Side-chain replacements in a minibinder against an Aliidongia ACT domain

A β-sheet offers a binder a difficult mixture: nonpolar patches that favor burial lie among charged and polar groups that are costly to strip of water. The site considered here, on an ACT domain-containing protein from Aliidongia, posed this problem for a 68-residue minibinder. All structures were generated by a model, and their effects on binding were predicted rather than measured.

Target sequence: MSTDTVRLDADRVALLEQAQLEQTQTVTACFAVRAAADPGSLPRILELFAKRGLVPSSVQARLTGGAESALSVDLQVGGMEPALVEVVAESLRQIWVVERVLTAEVLPARVA

Starting binder sequence: SDEDVLPSLRGSFLRDVMSFLASLPGVENMSAEEVARKFYEHYDLDPKIRTIRIMARGAQRLYRLLRQ

Co-folded model of the target and the binder:
């Protein structure tokens, strides 16, 4: 295997994204947020969801890291349109206590 | 179960995982298990958290697809 087999170009990326979009409706959005270990971090993060009328189905917050502590906040929100997931993620990144946001979208489980 | 849950390969997740894989030295010689470990290290993530395991499985799936 050479490095060429891992090279990704815009055409291949676009094809993968199109195939996924054709299969998706609403999704469960997963957000992995790293924020400063500050008392205001969690309220600011949660306020963003409340402002948009979003009720997380799951919220888990933990202090992580040794001497350089961080707050790890993991949220799941059902019934989101994919475009809204990206808007929320970018809004989270604009909060000054928020250092990084990863998102993932999970399709609803099918019956059977 | 959590083992059956995989994220859609689209949006910022797809972009972030693609960038991650492209940044890994020696990725062509890694197992999918090593890719997951590097994913946790790259983003400083706790694999005990369900959301993080789902994301890592998505990264492994993309890696396997790109190697076919």
């Amino acid at each position: 295997m050479s490095t060429d087999t891992v090279r990704l170009d815009a055409d291949r990326v676009a094809l993968l994204e199109q195939a996924q979009l054709e299969q998706t409706q609403t999704v469960t959005a997963c957000f992995a947020v790293r924020a400063a270990a500050d008392p205001g971090s969690l309220p600011r993060i949660l306020e963003l969801f409340a402002k948009r009328g979003l009720v997380p189905s799951s919220v888990q917050a933990r202090l992580t890291g040794g001497a350089e502590s961080a707050l790890s906040v993991d949220l799941q929100v059902g019934g989101m349109e994919p475009a809204l997931v990206e808007v929320v993620a970018e809004s989270l990144r604009q909060i000054w206590v928020v250092e990084r946001v990863l998102t993932a979208e999970v399709l609803p489980a099918r019956v059977a | 179960s959590d083992e059956d849950v995989l994220p859609s390969l689209r949006g910022s997740f797809l972009r972030d995982v693609m960038s991650f894989l492209a940044s890994l030295p020696g990725v062509e010689n890694m197992s999918a298990e090593e890719v997951a470990r590097k994913f946790y290290e790259h983003y400083d993530l706790d694999p005990k958290i369900r959301t993080i395991r789902i994301m890592a499985r998505g990264a492994q799936r993309l890696y396997r697809l790109l190697r076919q």

The binder began with three helices and met the target largely along its strands. Each mutant was made from the running best, initially the starting binder, and compared with it. Throughout, replaced residues belong to the binder and their contact partners to the target.

1. Thr51, in helix 3, was changed to Val. The threonine had packed against the target's Cys30 and hydrogen-bonded to Gln76. The binder bearing this replacement was predicted to outperform the running best, and took its place. Valine gave up the hydrogen bond but stayed on Cys30, while the binder's Ile49 gained contact with Gln60, and its Met55 with Phe31. Since valine resembles threonine in shape, the likely benefit was not having to bury a hydroxyl.

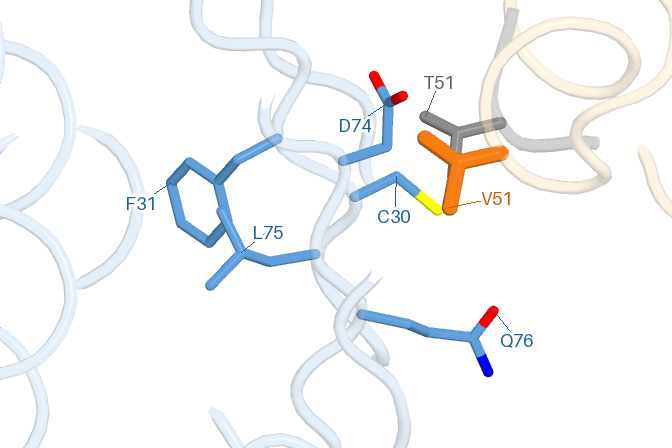
Thr51 to Val near the target's Cys30, Asp74 and Gln76, with the old side chain gray, the new one orange and target residues blue. Only one of the repeated predictions is pictured each time, with dashes for its possible hydrogen bonds; only those that persist from model to model count as bonds in the text.

2. The next mutant combined Ser8 to Tyr, Arg15 to Ser and Phe39 to Met. Ser8, in the N-terminal loop, had hydrogen-bonded to Gln20 and paired backbones with Glu105; Phe39, in helix 2, had rested on Leu102; Arg15, in helix 1, had no steady partner. The predicted complex was far weaker, and the mutant was discarded. No reliable binding arrangement emerged. Tyrosine may have crowded the backbone pairing, but no replacement could be blamed individually.

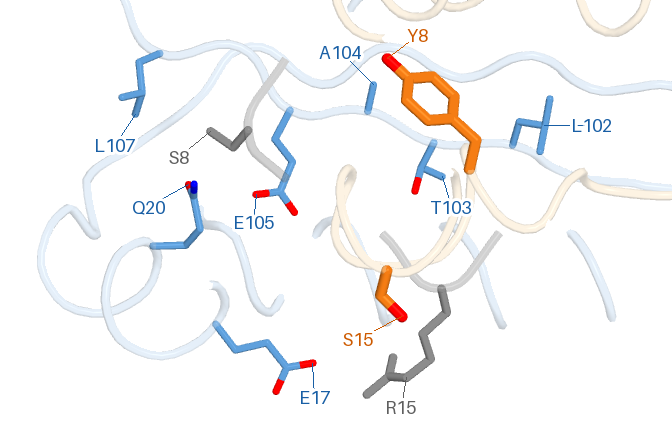
Ser8 to Tyr and Arg15 to Ser, overlaid on the earlier pose, with the target's Glu17, Gln20 and Glu105.

3. Val5 to Pro, Phe13 to Leu and Ile52 to Leu were applied together. Val5, in the N-terminal loop, had touched Val106; Phe13, in helix 1, Thr103 and Ala104; and Ile52, in helix 3, Asp74. Predicted binding fell steeply, so none was kept. Pro5 and Leu52 retained their partners, but Leu13 no longer reached Thr103. The binder's Arg10 gained contact with Pro82, and its Ser12 lost a hydrogen bond to Glu86. Losing the broad aromatic ring may have unseated helix 1, although this was not tested alone.

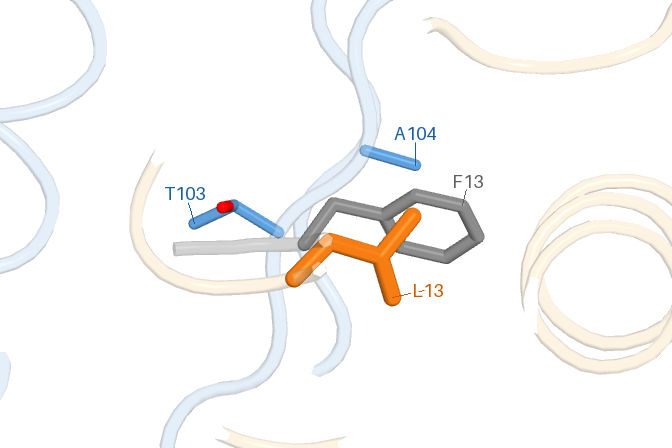
Phe13 to Leu beside the target's Thr103 and Ala104.

4. Asp44 to Arg reversed a charge in the loop between helices 2 and 3, where the aspartate had formed a salt bridge with Arg34. The binder was expected to bind about as tightly, and Asp44 stayed. The new arginine lay against Arg34 despite their like charges and formed a salt bridge with Glu68, which plausibly compensated for the lost pair.

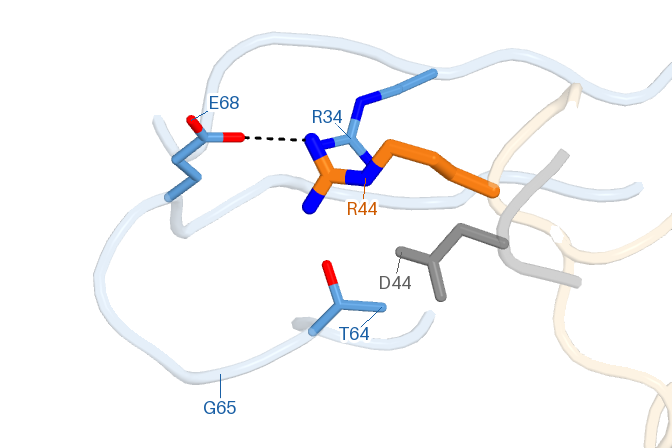
Asp44 to Arg near the target's Arg34 and Glu68.

5. Pro7 to Gly, Leu9 to Ala and Arg10 to His all fell in the N-terminal loop. Pro7 had grazed Ala104, Glu105 and Val106, Leu9 had brushed Gln20, and Arg10 had lain against Glu105 in a salt bridge. This mutant was predicted to be a much worse binder and was set aside. Its position on the target was uncertain. Histidine is shorter than arginine and mostly uncharged, and glycine loosens a backbone that proline restrains; either could have contributed.

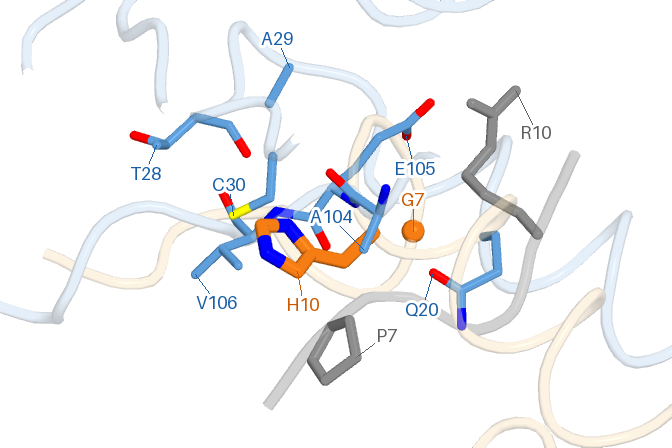
Arg10 to His and Pro7 to Gly, overlaid on the earlier pose, with the target's Ala104, Glu105 and Val106.

6. Val51 to Ile enlarged the helix 3 side chain that sat on Cys30. Per the model, this probably did not alter affinity, and valine was retained. Isoleucine reached beyond Cys30 to Asp74, Leu75 and Gln76. There was evidently room for it, but the added surface was partly polar and perhaps offered little to a hydrocarbon.

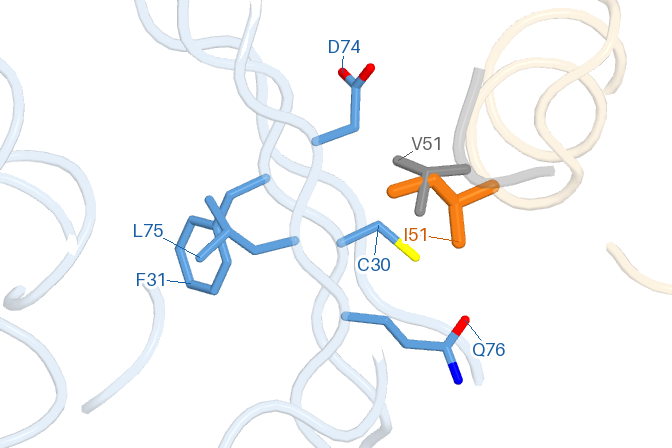
Val51 to Ile with the target's Cys30, Asp74, Leu75 and Gln76.

7. Asp46 to Met altered a loop residue ahead of helix 3 that had been salt-bridged to Arg62. The binder bearing it greatly underperformed the running best in the prediction and was dropped. The model could not place it with confidence. Methionine cannot form that salt bridge, and a long nonpolar chain may also have suited this polar spot poorly.

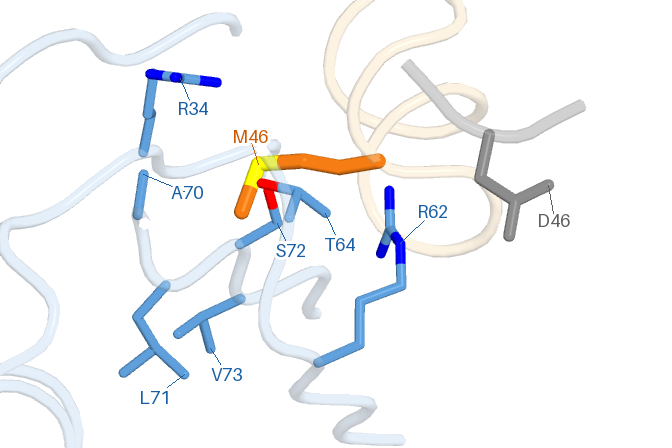
Asp46 to Met, overlaid on the earlier pose, near the target's Arg34, Arg62 and Ser72.

8. Tyr43, in helix 2, was changed to Trp. It had packed against Arg100 and Leu102, with a backbone hydrogen bond to Arg100. The modelled complex was essentially no different in strength, so tyrosine remained. Tryptophan preserved these interactions, and the binder's Ile49 additionally touched Arg62. Either ring apparently covered the available surface adequately.

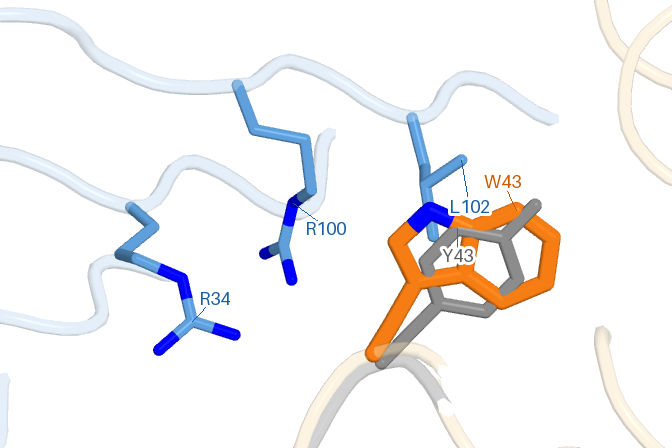
Tyr43 to Trp beside the target's Arg100 and Leu102.

9. Leu45 to Gln placed an amide in the loop after helix 2, where leucine had only lightly touched Arg100 and Leu102. Predicted binding went down sharply, and leucine was kept. No dependable pose was found. Such slight contacts did not explain the loss; leucine may instead have supported the binder's own fold.

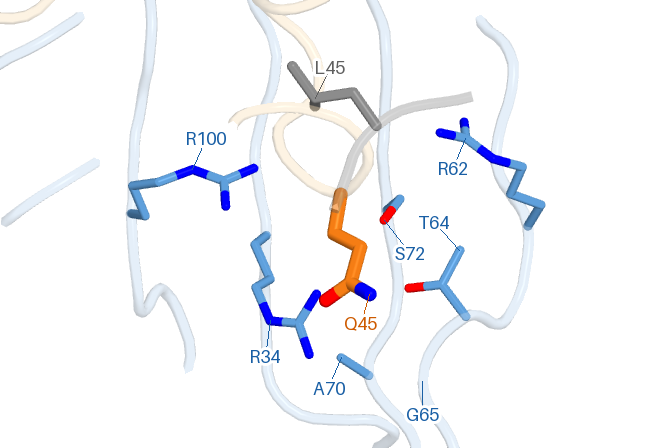
Leu45 to Gln, overlaid on the earlier pose, with the target's Arg34, Arg62 and Arg100.

10. Gly26 to Asp, His42 to Arg and Ile52 to Gly were introduced together. Neither Gly26, in a loop, nor His42, in helix 2, had made lasting contact, whereas Ile52 had pressed on Asp74. This mutant was expected to bind more tightly and became the running best, carrying all three replacements forward. Asp26 and Gly52 had no steady partners. Arg42 made a backbone hydrogen bond to Arg100, while the binder's Tyr43 lost its own, as did Ser12 with Glu86. The binder's Asp44 gained a salt bridge to Arg100 and a backbone hydrogen bond to Arg62, which Ile49 now also touched. Closer seating of this loop may explain the gain, but credit could not be assigned to one replacement.

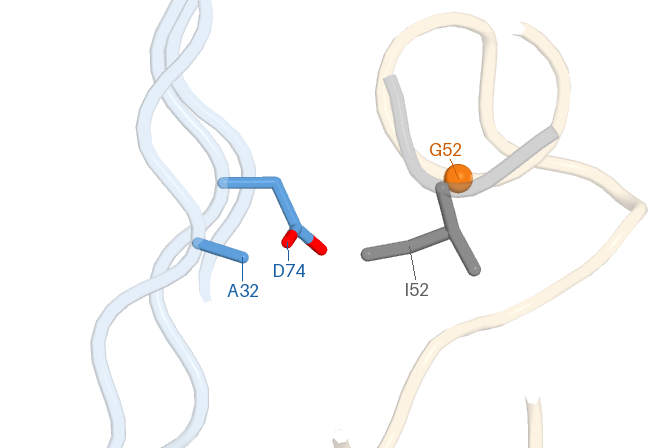
Ile52 to Gly near the target's Ala32 and Asp74.

11. Ser8 to Thr, Ser12 to Gln and Phe13 to Pro were combined. Ser8 had paired backbones with Glu105; in helix 1, Ser12 had hydrogen-bonded to Glu86 and Thr103, and Phe13 had covered Thr103 and Ala104. The mutant was a far worse binder by prediction and was not retained. The pose shifted: Thr8 merely rested on Glu105, Gln12 scarcely reached Glu86 and Arg93, and Pro13 kept only Thr103. The lost hydrogen bonds and a proline-distorted helix were both plausible causes.

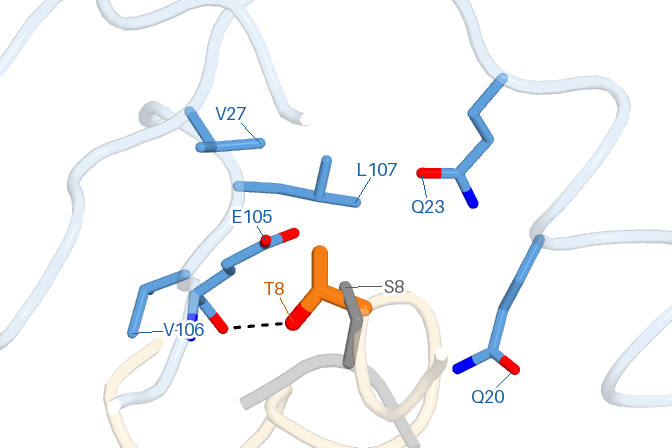
Ser8 to Thr, with the old binder overlaid on the new pose, near the target's Gln20, Glu105 and Val106.

12. The next replacements were Asp16 to Glu, Asp46 to Ser and Ile49 to Ser. Asp16, in helix 1, had lain on Leu102; in the loop before helix 3, Asp46 had been salt-bridged to Arg62, and Ile49 had touched Gln60, Arg62 and Asp74. Modelled affinity was about unchanged, and the running best stood. Glu16 stayed on Leu102, Ser46 touched Arg62 without a salt bridge, and Ser49 hydrogen-bonded to Gln60 and Asp74. The bridge was thus dispensable in this combination, perhaps offset by the new bonds, suggesting that methionine's size or nonpolarity had mattered in mutant 7.

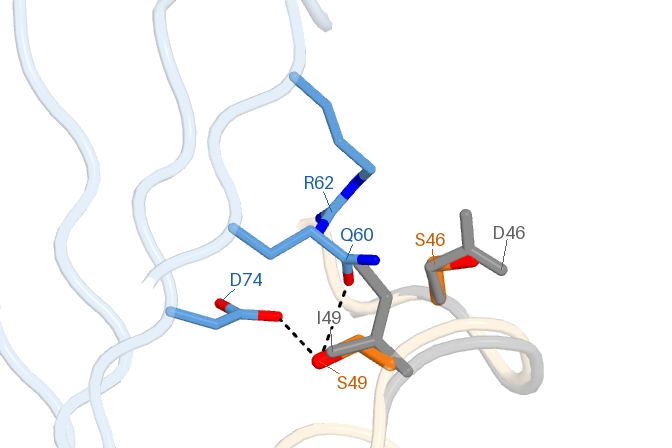
Ile49 to Ser and Asp46 to Ser with the target's Gln60, Arg62 and Asp74.

13. Asp16 to Trp put a large ring where aspartate had met Leu102. The resulting binder was predicted to fall far short of the running best and was discarded. Tryptophan touched Leu102 and Ala104, but the pose moved. The binder's Phe39 left Leu102, Arg42 lost its hydrogen bond to Arg100, and Asp44 lost its salt bridge to Arg34. The ring's bulk, the missing charge, or both may have been responsible.

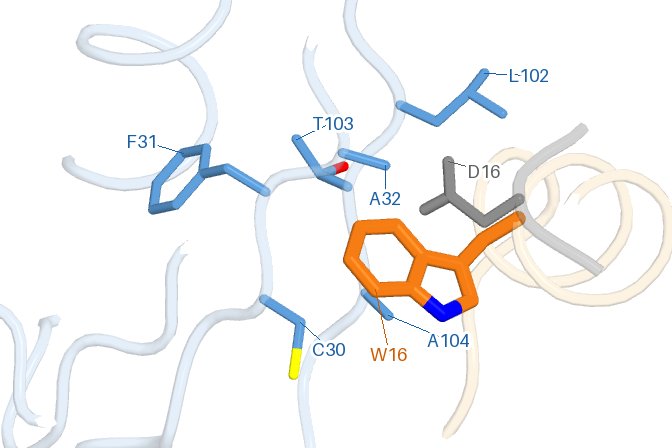
Asp16 to Trp, with the old binder overlaid on the new pose, near the target's Leu102, Thr103 and Ala104.

14. Asp16 to Ser shortened the same side chain beside Leu102. The computed complex was much weaker, and aspartate stayed. The binder had no well-defined placement. Since both a small and a large neutral residue fared badly, whereas glutamate was tolerated in mutant 12, the carboxylate seemed important. Contact with a leucine did not explain why.

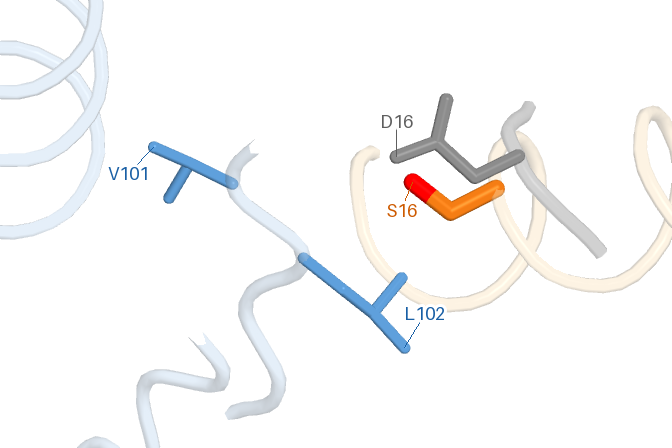
Asp16 to Ser, overlaid on the earlier pose, beside the target's Val101 and Leu102.

15. Tyr43 to Phe removed the hydroxyl from the ring lying on Arg100 and Leu102. Predicted binding stayed flat, and the replacement was not adopted. Phenylalanine kept both partners, although the binder's Pro7 slipped off Ala104. Together with mutant 8, this suggested that the aromatic surface served here and the hydroxyl added little.

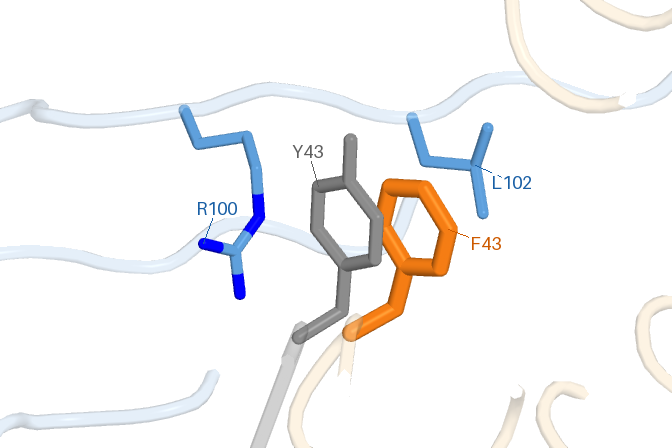
Tyr43 to Phe against the target's Arg100 and Leu102.

16. Phe13 to Leu was joined by Ile54 to Phe and Met55 to Glu, both in helix 3. Phe13 had touched Thr103 and Ala104, and Ile54 had touched Val106. Met55 had spanned Cys30, Phe31, Ala32, Leu102, Thr103 and Ala104. The mutant was expected to bind far less tightly and was rejected. No convincing complex was obtained. Burying glutamate on that largely nonpolar patch was probably costly, though Leu13 had also appeared in the unfavorable mutant 3.

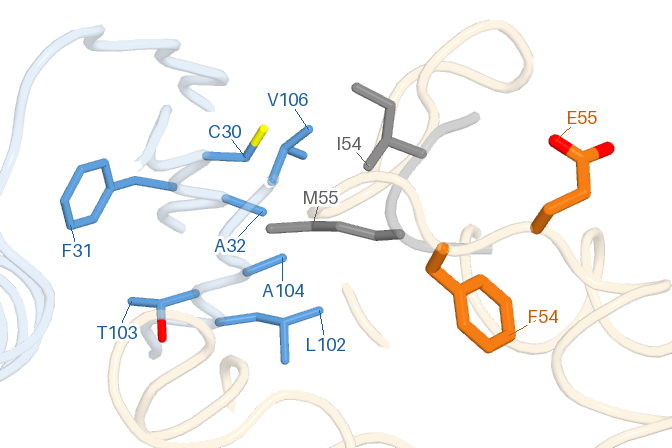
Met55 to Glu and Ile54 to Phe, overlaid on the earlier pose, with the target's Cys30, Ala32, Leu102 and Val106.

17. Arg10 to Gln, Ser12 to Val and Met55 to Asp were made together. Arg10 had been salt-bridged to Glu105, Ser12 hydrogen-bonded to Glu86 and Thr103, and Met55 spread across the sheet. This was predicted to be a much poorer binder, and it was not carried forward. Its pose was again unresolved. Glutamine lacks the charge, valine the hydroxyl and aspartate the nonpolar reach of the residue it replaced, so any could have contributed.

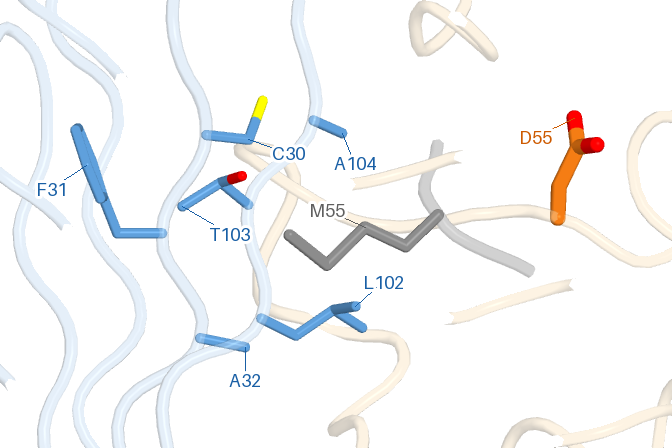
Met55 to Asp, overlaid on the earlier pose, with the target's Cys30, Ala32, Leu102 and Ala104.

18. Leu6 to Phe changed an N-terminal loop residue that had only skimmed Glu105 and Val106. Per the model, affinity was probably unaffected, and leucine was retained. Phenylalanine just brushed Val106, presumably lying too far out for its ring to matter.

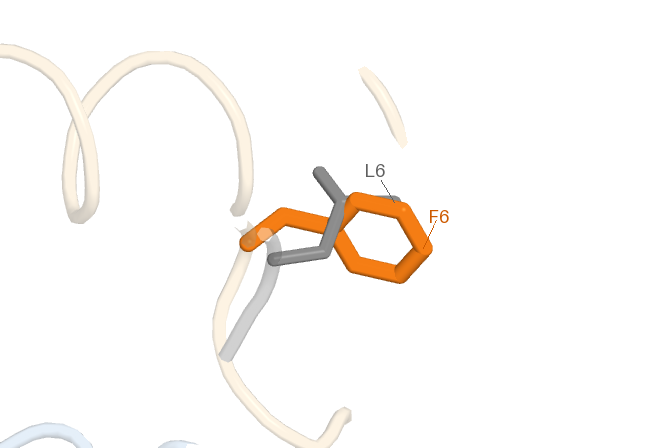
Leu6 to Phe, with no target residue close enough to be drawn.

19. Met55 to Tyr altered only the side chain bridging the target's strands at Cys30 to Ala32 and Leu102 to Ala104. The binder bearing it was predicted to perform far below the running best, and methionine was kept. Tyrosine hydrogen-bonded to the backbone of Cys30, Phe31 and Ala32, but the pose shifted. The binder's Pro7, Ile49 and Val51 lost Ala104, Asp74 and Cys30, respectively, and its Arg42 approached the like-charged Arg100. A rigid, polar-tipped ring apparently fitted less well than flexible methionine, despite the added hydrogen bonds.

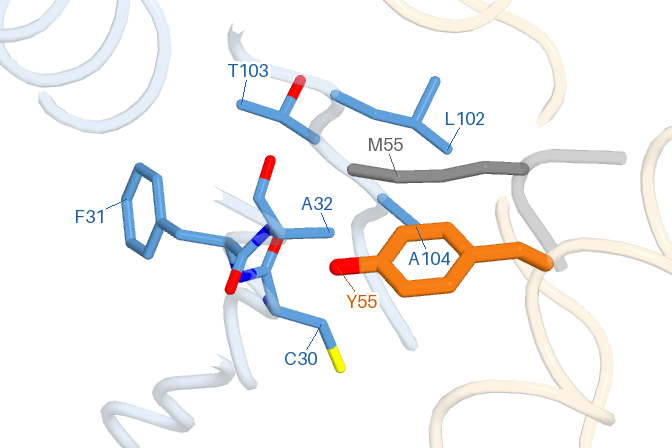
Met55 to Tyr, with the old binder overlaid on the new pose, near the target's Cys30, Phe31, Ala32 and Leu102.

The best design overall was mutant 10, which carried Thr51 to Val together with Gly26 to Asp, His42 to Arg and Ile52 to Gly. It was predicted to bind far better than the starting binder, with a confidently modelled interface.

Final binder sequence: SDEDVLPSLRGSFLRDVMSFLASLPDVENMSAEEVARKFYERYDLDPKIRVGRIMARGAQRLYRLLRQ

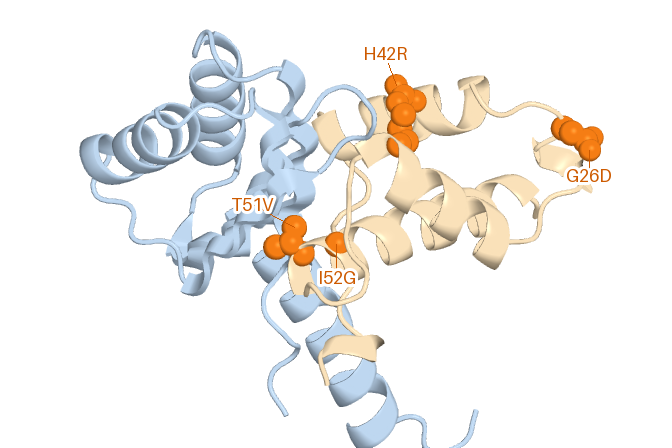
The final complex, with the target pale blue, the binder pale orange and side chains that differ from the start as orange spheres.

The predictions favored nonpolar cover for the middle of the target's sheet: flexible methionine at binder position 55, valine or isoleucine at 51 against Cys30, and an aromatic ring at 43 against Arg100 and Leu102. Around this they favored an acid at 16, leucine at 45, and aspartate or possibly serine at 46 beside Arg62. Position 44 accepted either charge when tested, although its aspartate ultimately paired with both Arg34 and Arg100. The binder's Ser8 and Arg10 held Glu105, its Ser12 bonded to Glu86 and Thr103, and its Phe13 covered Thr103 and Ala104; these appeared worth preserving, though they were changed only in combinations.

The predictions disfavored tyrosine and probably acids at 55, neutral residues at 16, glutamine at 45 and methionine at 46. Added contacts brought no predicted benefit when the binder lost its seating on the sheet.